# Mutating a nanobody against a Chitinophaga peptidase C39 domain

The target, from a Chitinophaga peptidase C39 domain-containing protein: MDMIQTSNPQSKKHPFPHCKQRGKTDDGPACLHILSTHFGKNFTPEYVRSLWATAESGSPLQDLGDAAGKIGFGTLGAKVSLADLLSLDLLPCIGYWDQRRFIVVYKIRGDKIYVSDPAAGLITLDKSDFLRGWTQDGEYGIMLYLDPSPPDF

The starting nanobody: QVQLVESGGGLVQAGGSLRLSCAASGRTSSILIVGWFRQAPGKEREIVGAIRWSSGKAYYADSVRGRVTISRDYAQNTVYLQMNSLKPEDTAVYYCAALRLGNGVIIIESDLYLYWGQGTQVTVSS

The two are predicted to dock like this:
């Protein structure tokens, strides 16, 4: 499992992984690929997409959770605050953006939210803009946390 | 499926120390996080801190930072809350609670912690 450290000003920075989606419905596979790369896997994007081959017409969030489980992640889906994400060390995680697509949230520093977005690449959002897209009530958003620690990962 | 039992509460003088224990049993392999909470008379329950079950990495609320330490003994399925330099305002019922990994995606909407202990009273006298 690769760890990214940015605290040493003299070391070469290693940016958080990114995977561009190939279309409007490829955001889930792209997010899973991003996180699997972060945790040390070297899957091809095509392999990760293949994990959706048996997906039924169901919830996109459930399909993503099922795909993550197939490659050994433990999963936690929850509606949480930004404070919860930090206090429970749930970053990186997959955020459910505008209740229609997925992004990866990987760092929060002050008012800045760092995102690996399959549509837009590595971006930084102000907290207010992030909450506007991530939450319906301004406080709580849906996220999927993928745990690489289970014995089978 | 997970049972939690707190112990170690009691009466202690201001400036003293106290160590609380949270023993977990049942399906403990799925525990992701154990949190410590407290509820003082007339106040809402608040988080004190939390610990990642597998790594032992702990996180603390700003209100107690520097005065508490959370640790775990993975082999004994037990989490500890060490409280130092206790003040009368630390008087509360202390609870441990667990958040576990699930199979598939079940969205937990209102309370991340599904398993709670019974609570243990800590009273700090002046």
């Amino acid at each position: 499992m690769d760890m990214i450290q940015t605290s040493n000003p003299q070391s070469k920075k290693h940016p958080f992984p990114h995977c561009k989606q190939r279309g409007k419905t490829d955001d889930g596979p792209a997010c899973l690929h991003i996180l699997s790369t972060h945790f040390g896997k070297n899957f091809t994007p095509e392999y990760v997409r293949s994990l959706w081959a048996t997906a039924e017409s169901g919830s996109p969030l459930q399909d993503l959770g099922d795909a993550a489980g197939k490659i050994g992640f433990g999963t936690l889906g929850a509606k949480v605050s930004l404070a919860d994400l930090l206090s429970l060390d749930l970053l990186p995680c997959i955020g459910y953006w505008d209740q229609r697509r997925f992004i990866v949230v990987y760092k929060i520093r002050g008012d800045k939210i760092y995102v690996s977005d399959p549509a837009a690449g590595l971006i930084t959002l102000d907290k207010s803009d992030f909450l506007r897209g991530w939450t319906q009530d301004g406080e709580y958003g849906i996220m999927l946390y993928l745990d690489p620690s289970p014995p089978d990962f | 499926q997970v049972q939690l039992v707190e112990s170690g509460g009691g009466l202690v003088q201001a400036g003293g120390s106290l160590r609380l224990s949270c023993a977990a049993s049942g399906r403990t392999s799925s525990i992701l996080i154990v949190g410590w909470f407290r509820q003082a008379p007339g106040k809402e329950r608040e988080i004190v801190g939390a610990i990642r079950w597998s790594s032992g990495k702990a996180y603390y609320a700003d209100s107690v930072r520097g005065r508490v330490t959370i640790s775990r003994d993975y082999a004994q399925n037990t989490v500890y809350l060490q409280m130092n330099s206790l003040k009368p305002e630390d008087t509360a019922v202390y609870y441990c609670a667990a958040l576990r990994l699930g199979n598939g995606v079940i969205i937990i909407e209102s309370d991340l912690y599904l398993y709670w202990g019974q609570g243990t009273q800590v009273t700090v006298s002046s």

The target site comprised strands around Gly74–Val80 and Leu144–Asp147, a helix bearing Leu61 and Gln62, and a loop spanning Leu88–Leu91. Residues are numbered sequentially along each chain, not by an antibody scheme, and every mutation was in the binder. All structures and binding effects here were computed, not measured.

## Round 1

In CDR3, arginine 100 to glutamine was paired with glutamate 109 to arginine. The old residues grazed target Leu76 and Lys79, respectively. The variant's affinity was estimated to be higher than the starting design's, and both mutations were kept. Gln100 remained peripheral, while Arg109 formed a backbone-to-backbone hydrogen bond with target Lys79. Better pairing with that strand may have helped.

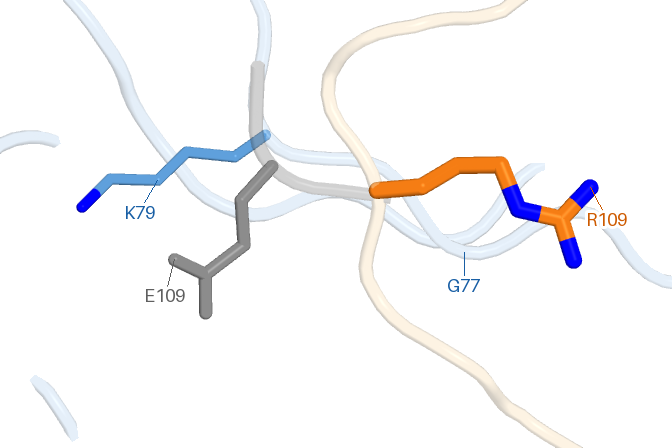
Glutamate 109 to arginine beside target Gly77 and Lys79, with the old side chain gray, the new one orange and target residues blue. Each close-up shows one of several predicted models, with close polar atoms joined by dashes; a bond that most other predictions lack is treated as absent in the text.

## Round 2

Isoleucine 107 to arginine and serine 110 to glutamate changed CDR3 residues that brushed target Gly77 and Lys79, respectively. So edited, the binder was predicted to bind more strongly, and it became the running best. Arg107 stayed marginal, but Glu110 packed against target Lys79, plausibly aided by opposite charges. Binder Arg109 added packing on target Leu76 and a backbone bond with Gly77.

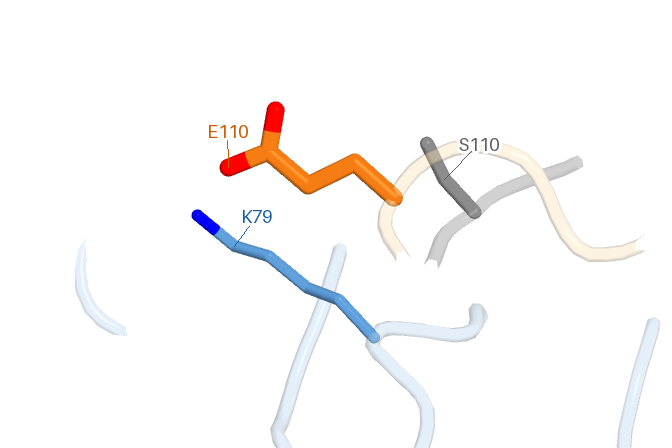
Serine 110 to glutamate, with target Lys79.

## Round 3

Isoleucine 33 to alanine (CDR1) came with alanine 58 to threonine (CDR2). Ile33 packed against target Leu88; Ala58 had no lasting contact. Compared with the running best, the pair produced looser predicted binding and was dropped. Neither new residue held a contact, and binder Arg52 lost its salt bridge to target Asp89, perhaps a cost that new packing on Leu90 could not offset.

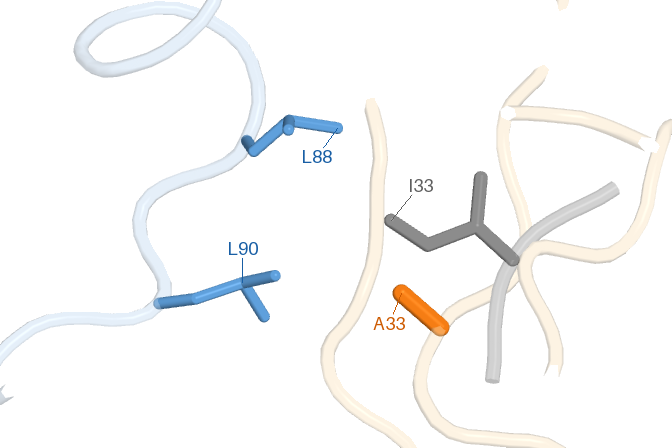
Isoleucine 33 to alanine, with target Leu88 and Leu90.

## Round 4

Isoleucine 106 to leucine joined tyrosine 113 to phenylalanine in CDR3. Ile106 touched target Gln62, Gly65, Thr75 and Leu144, while Tyr113 skimmed Leu88. When these were introduced, predicted binding was essentially unchanged, so the running best stood. Leu106 packed on target Leu61, Gln62 and Leu144, and Phe113 on Leu88, possibly balancing lost backbone hydrogen bonds.

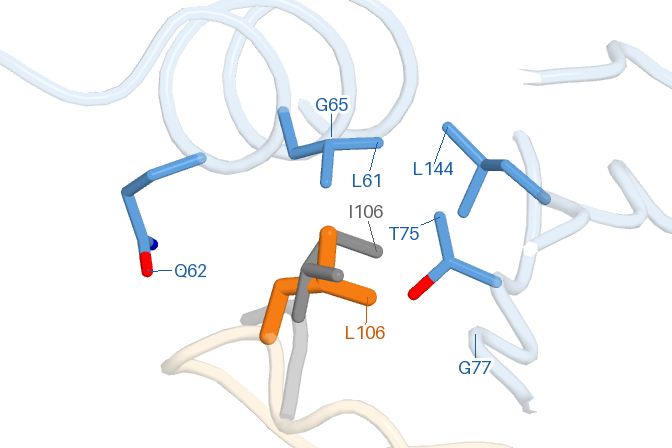
Isoleucine 106 to leucine, near target Leu61, Gln62 and Leu144.

## Round 5

The mutations were leucine 32 to proline (CDR1) and tyrosine 113 to lysine. Leu32 rested on target Tyr145, and Tyr113 grazed Leu88. Affinity was estimated below that of the running best, and neither was kept. Pro32 touched target Tyr145 and Asp147, Lys113 held nothing, and the binder shifted. Proline's rigidity or a charge near the hydrophobic Leu88 could have been responsible.

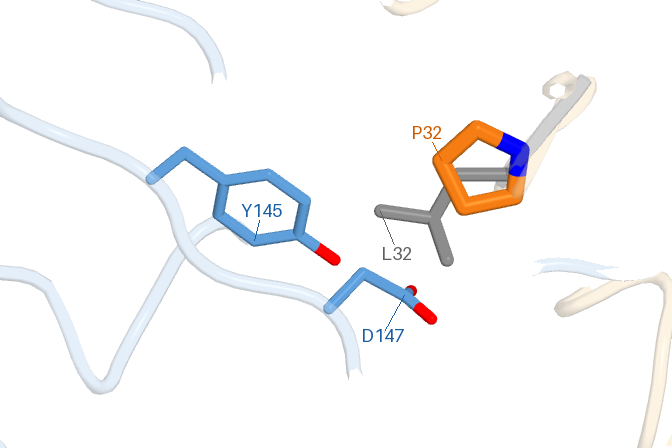
Leucine 32 to proline near target Tyr145 and Asp147, with the old binder overlaid on the new pose.

## Round 6

Leucine 32 to tyrosine accompanied arginine 109 to tryptophan. Leu32 lay on target Tyr145; Arg109 packed on Leu76 and paired its backbone with Gly77 and Lys79. This binder was predicted to bind far less strongly and was discarded. Tyr32 retained target Tyr145, but Trp109 moved to Val80, Leu88 and Leu90. Its hydrophobic contacts probably could not replace the lost strand pairing.

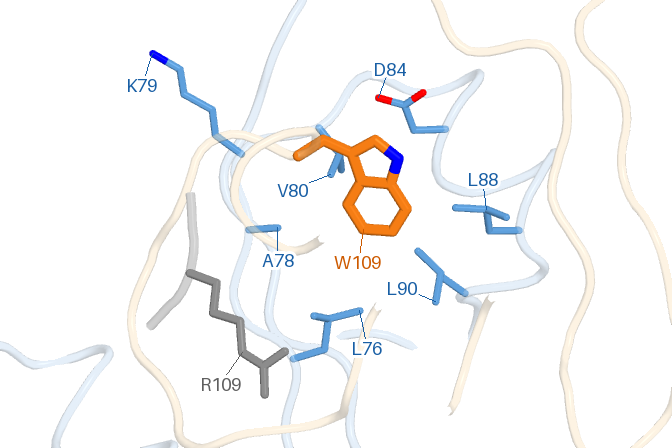
Arginine 109 to tryptophan near target Lys79, Val80, Leu88 and Leu90, with the old binder overlaid on the new pose.

## Round 7

Tyrosine 59 to threonine (CDR2) and leucine 99 to tryptophan (CDR3) replaced residues lying against target Ser87 and Leu76, respectively. Together they produced much looser predicted binding and were set aside. Thr59 hydrogen-bonded to the target's Ser87 backbone, and Trp99 reached Leu76, Leu88, Leu90 and Met143. These contacts did not explain the decline, though tryptophan may have crowded the site.

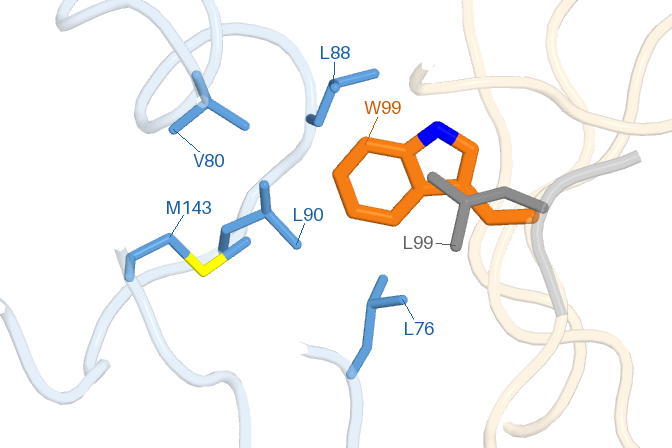
Leucine 99 to tryptophan, with target Leu76, Leu88, Leu90 and Met143.

## Round 8

This round combined leucine 99 to isoleucine, isoleucine 106 to proline and tyrosine 113 to phenylalanine. The old residues met target Leu76, the Gln62 region and, faintly, Leu88. With these introduced, modelled binding barely moved, and the running best remained. Ile99 kept target Leu76 and Phe113 packed on Leu88. Pro106 only brushed target Leu61 and Gly77, suggesting that Ile106's packing was dispensable.

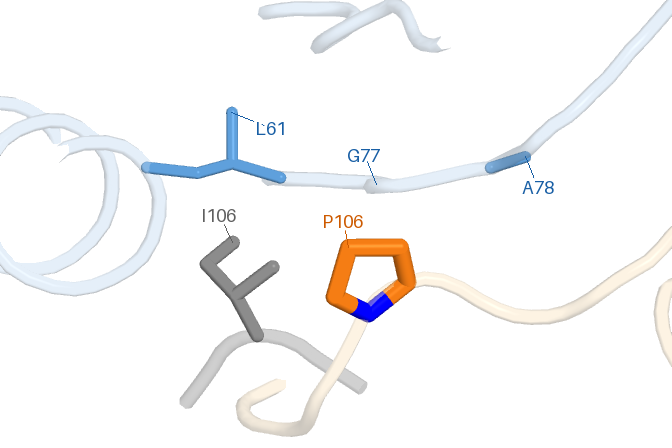
Isoleucine 106 to proline near target Leu61, Gly77 and Ala78, with the old binder overlaid on the new pose.

## Round 9

Alanine 50 to leucine (CDR2) came with glycine 104 to tyrosine (CDR3). Ala50 had no stable contact, whereas Gly104's backbone hydrogen-bonded to target Gln62, Asp66 and Thr75. Estimated affinity fell below the running best's, and the variant was dropped. Leu50 grazed target Ser87 and Leu88, Tyr104 lost contact, and the pose changed. Added bulk at either position may have displaced the binder.

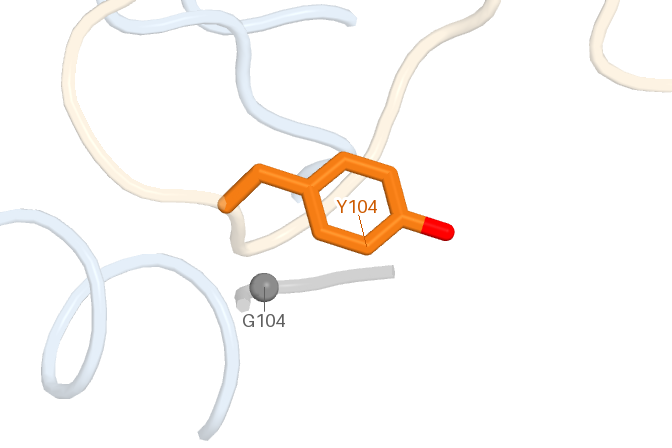
Glycine 104 to tyrosine, with the old binder overlaid on the new pose and no target residue close enough to draw.

## Round 10

Leucine 101 to glycine and isoleucine 106 to alanine shortened CDR3 side chains. Leu101 covered target Gly74, Thr75 and Asp147, and Ile106 lay between Gln62 and Leu144. The edited binder was expected to bind much less strongly and was not kept. Gly101 scarcely reached target Thr75, and Ala106 held nothing. Since position 106 had tolerated lost packing, removing Leu101 was the likelier cause.

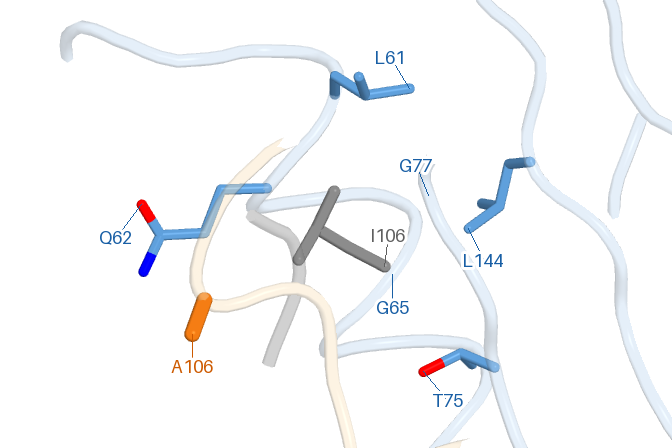
Isoleucine 106 to alanine, near target Gln62, Gly65, Thr75 and Leu144.

## Round 11

Isoleucine 33 to arginine was paired with lysine 57 to arginine (CDR2). Ile33 touched target Leu88, and Lys57 formed a salt bridge with Asp89. The pair produced far looser predicted binding and was dropped. Arg33 packed on target Leu88 and hydrogen-bonded to its backbone, but Arg57 lost the salt bridge. A long, charged residue may also have suited the leucine-rich loop poorly.

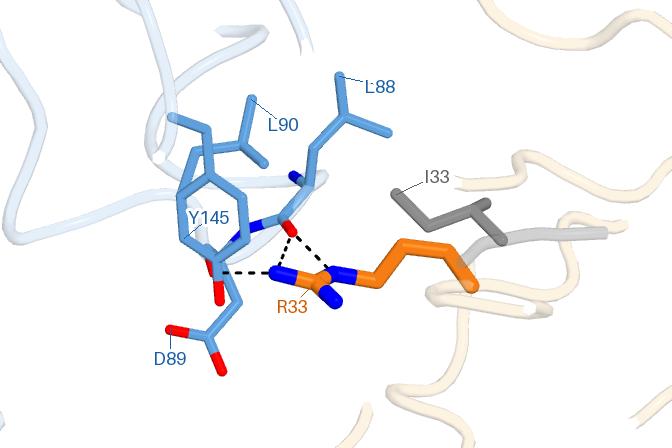
Isoleucine 33 to arginine, with target Leu88, Asp89, Leu90 and Tyr145.

## Round 12

Isoleucine 33 to alanine, leucine 99 to isoleucine and isoleucine 106 to proline were combined. The old residues contacted target Leu88, Leu76 and the Gln62 region, respectively. When these entered the running best, predicted binding improved, and all were carried forward.

The new side chains made only glancing contacts. However, binder Leu32 gained target Leu90 and Asp147, binder Ala50 gained Leu88, and binder Arg52 exchanged its salt bridge with Asp89 for one with Asp147. The smaller Ala33 may have allowed this repacking, but each mutation had appeared earlier without a gain, so the benefit apparently depended on the combination.

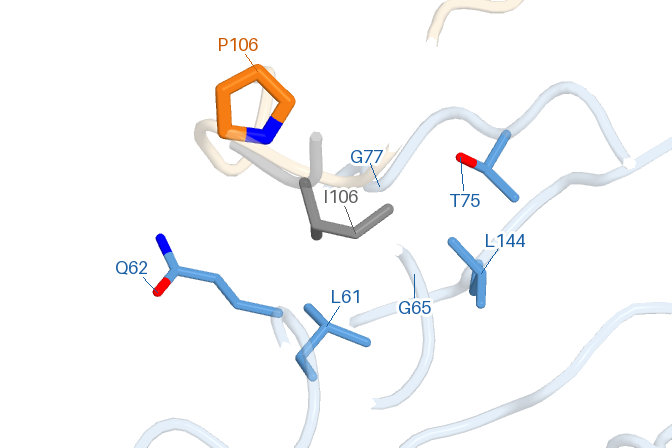
Isoleucine 106 to proline, near target Leu61, Gln62 and Leu144.

## Round 13

The mutations were serine 54 to tryptophan (CDR2), leucine 101 to phenylalanine and arginine 107 to lysine. Ser54 hydrogen-bonded to target Asp147, Leu101 spanned Gly74, Thr75 and Tyr145–Asp147, and Arg107 grazed Gly77. Affinity was estimated far below the running best's, and none was kept. The binder shifted, with Trp54 on target Ser149 and Pro151, Phe101 on Gly74–Leu76 and Pro150, and Lys107 still marginal. The aromatic rings probably disrupted the fit around target Asp147.

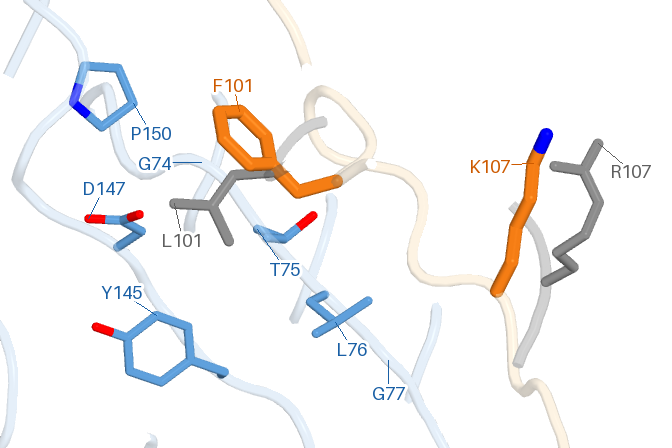
Leucine 101 to phenylalanine and arginine 107 to lysine, near target Gly74–Gly77, Tyr145, Asp147 and Pro150.

## Round 14

Arginine 52 to asparagine (CDR2) joined isoleucine 99 to valine. Arg52 packed on target Leu90, hydrogen-bonded to the Leu91 backbone and formed the Asp147 salt bridge; Ile99 brushed Leu76 and Leu90. This binder was predicted to bind far less strongly and was discarded. Asn52 turned to target Leu88 and Asp89, and Val99 to Leu88. Short and neutral, asparagine likely could not replace arginine's hold on target Asp147, which binder Ser54 also released.

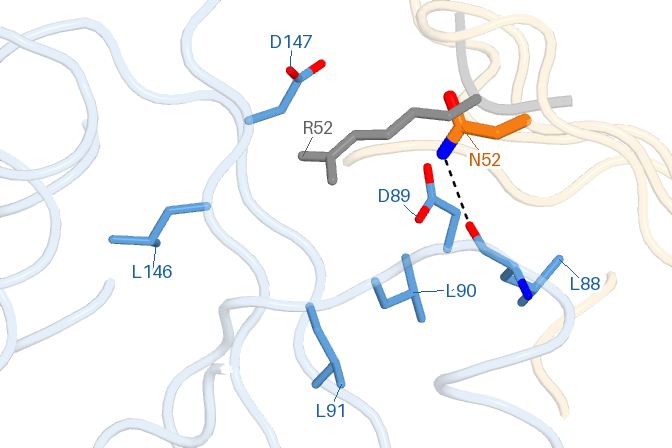
Arginine 52 to asparagine, with target Leu88–Leu91 and Asp147.

## Round 15

Proline 106 to glutamine came with leucine 112 to isoleucine (CDR3). Pro106 skimmed target Gln62, and Leu112 packed against Val80 and Tyr145. The pair produced about equivalent predicted binding, leaving the running best in place. Gln106 stayed peripheral, while Ile112 traded target Val80 for Leu76, apparently a comparable hydrophobic contact.

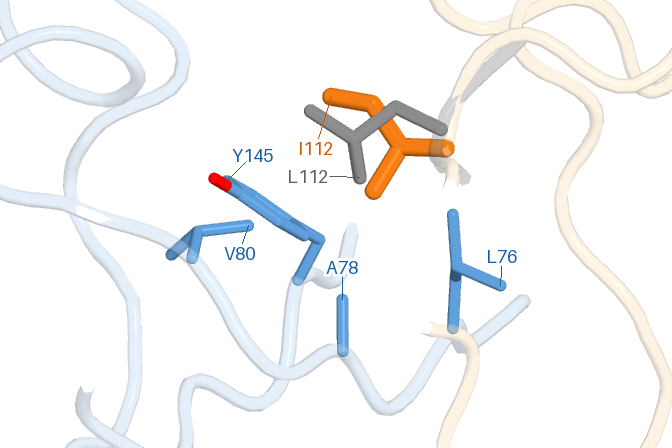
Leucine 112 to isoleucine, with target Leu76, Val80 and Tyr145.

## Round 16

Tyrosine 59 to glutamine, glycine 104 to glutamate and proline 106 to glycine were tried together. Tyr59 lay on target Leu88 and Asp89, Gly104's backbone bonded to Thr75, and Pro106 grazed Gln62. With these introduced, computed binding was essentially unchanged, and they were not adopted. Glu104 lost contact and Gly106 stayed marginal. Gln59 hydrogen-bonded to the target backbone at Leu86, Ser87 and Asp89, perhaps compensating.

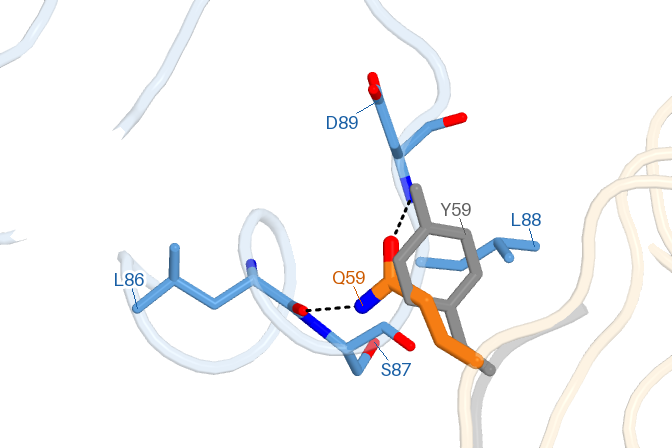
Tyrosine 59 to glutamine, with target Leu86–Asp89.

## Round 17

In CDR3, asparagine 103 to aspartate accompanied valine 105 to threonine. Asn103 brushed target Gly69 and Thr75, and Val105 packed on Leu61. Estimated affinity was lower than the running best's, and both were dropped. Asp103 held no contact, and Thr105 moved to target Gln62. Making this stretch more polar may have loosened its hydrophobic packing.

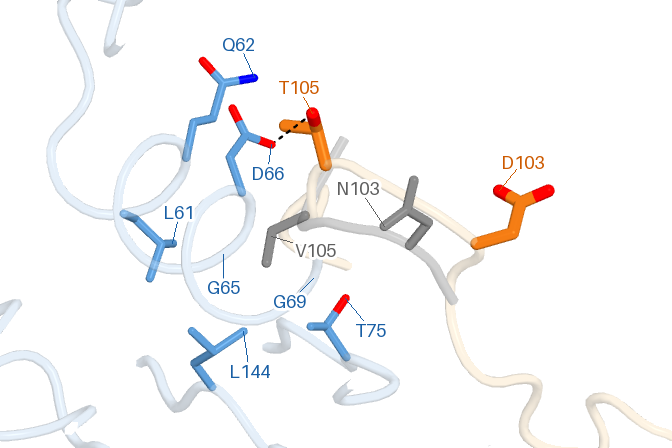
Valine 105 to threonine and asparagine 103 to aspartate, near target Leu61, Gln62, Gly69 and Thr75.

## The final design

The best design overall came from round 12: QVQLVESGGGLVQAGGSLRLSCAASGRTSSILAVGWFRQAPGKEREIVGAIRWSSGKAYYADSVRGRVTISRDYAQNTVYLQMNSLKPEDTAVYYCAAIQLGNGVPRIREDLYLYWGQGTQVTVSS

It carried Ala33, Ile99, Gln100, Pro106, Arg107, Arg109 and Glu110. It was predicted to bind far better than the starting nanobody, with a confidently modelled interface.

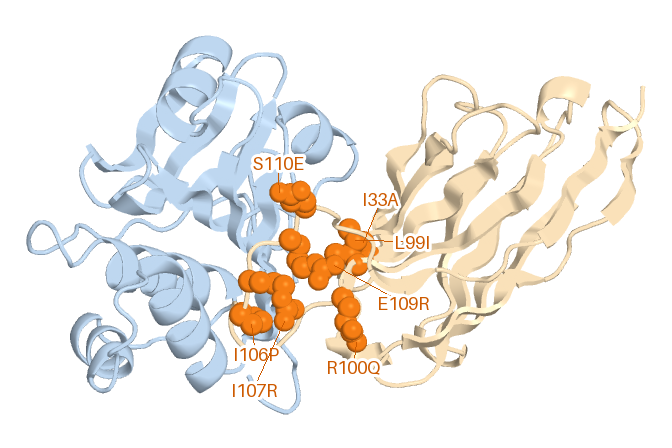
The final complex, with the target pale blue, the binder pale orange and side chains that differ from the start as orange spheres.

## What this target wants

The predictions favored a CDR3 running along the target's Thr75–Lys79 strand, held by backbone hydrogen bonds from binder Gly102 and Arg109. They favored medium-sized aliphatic side chains at binder positions 32, 101, 105, 108 and 112, covering target Leu90, Tyr145, Leu61 and the strand. Target Asp147 was best served by a long cation at binder position 52 and a small hydrogen-bond donor at 54. Binder position 106 was permissive, and 59 accepted tyrosine or glutamine.

Because mutations came in groups, individual effects remain inferences. Still, the predictions argued against tryptophan at binder positions 54, 99 and 109, arginine at 33, shortening Arg52, and either stripping or enlarging Leu101.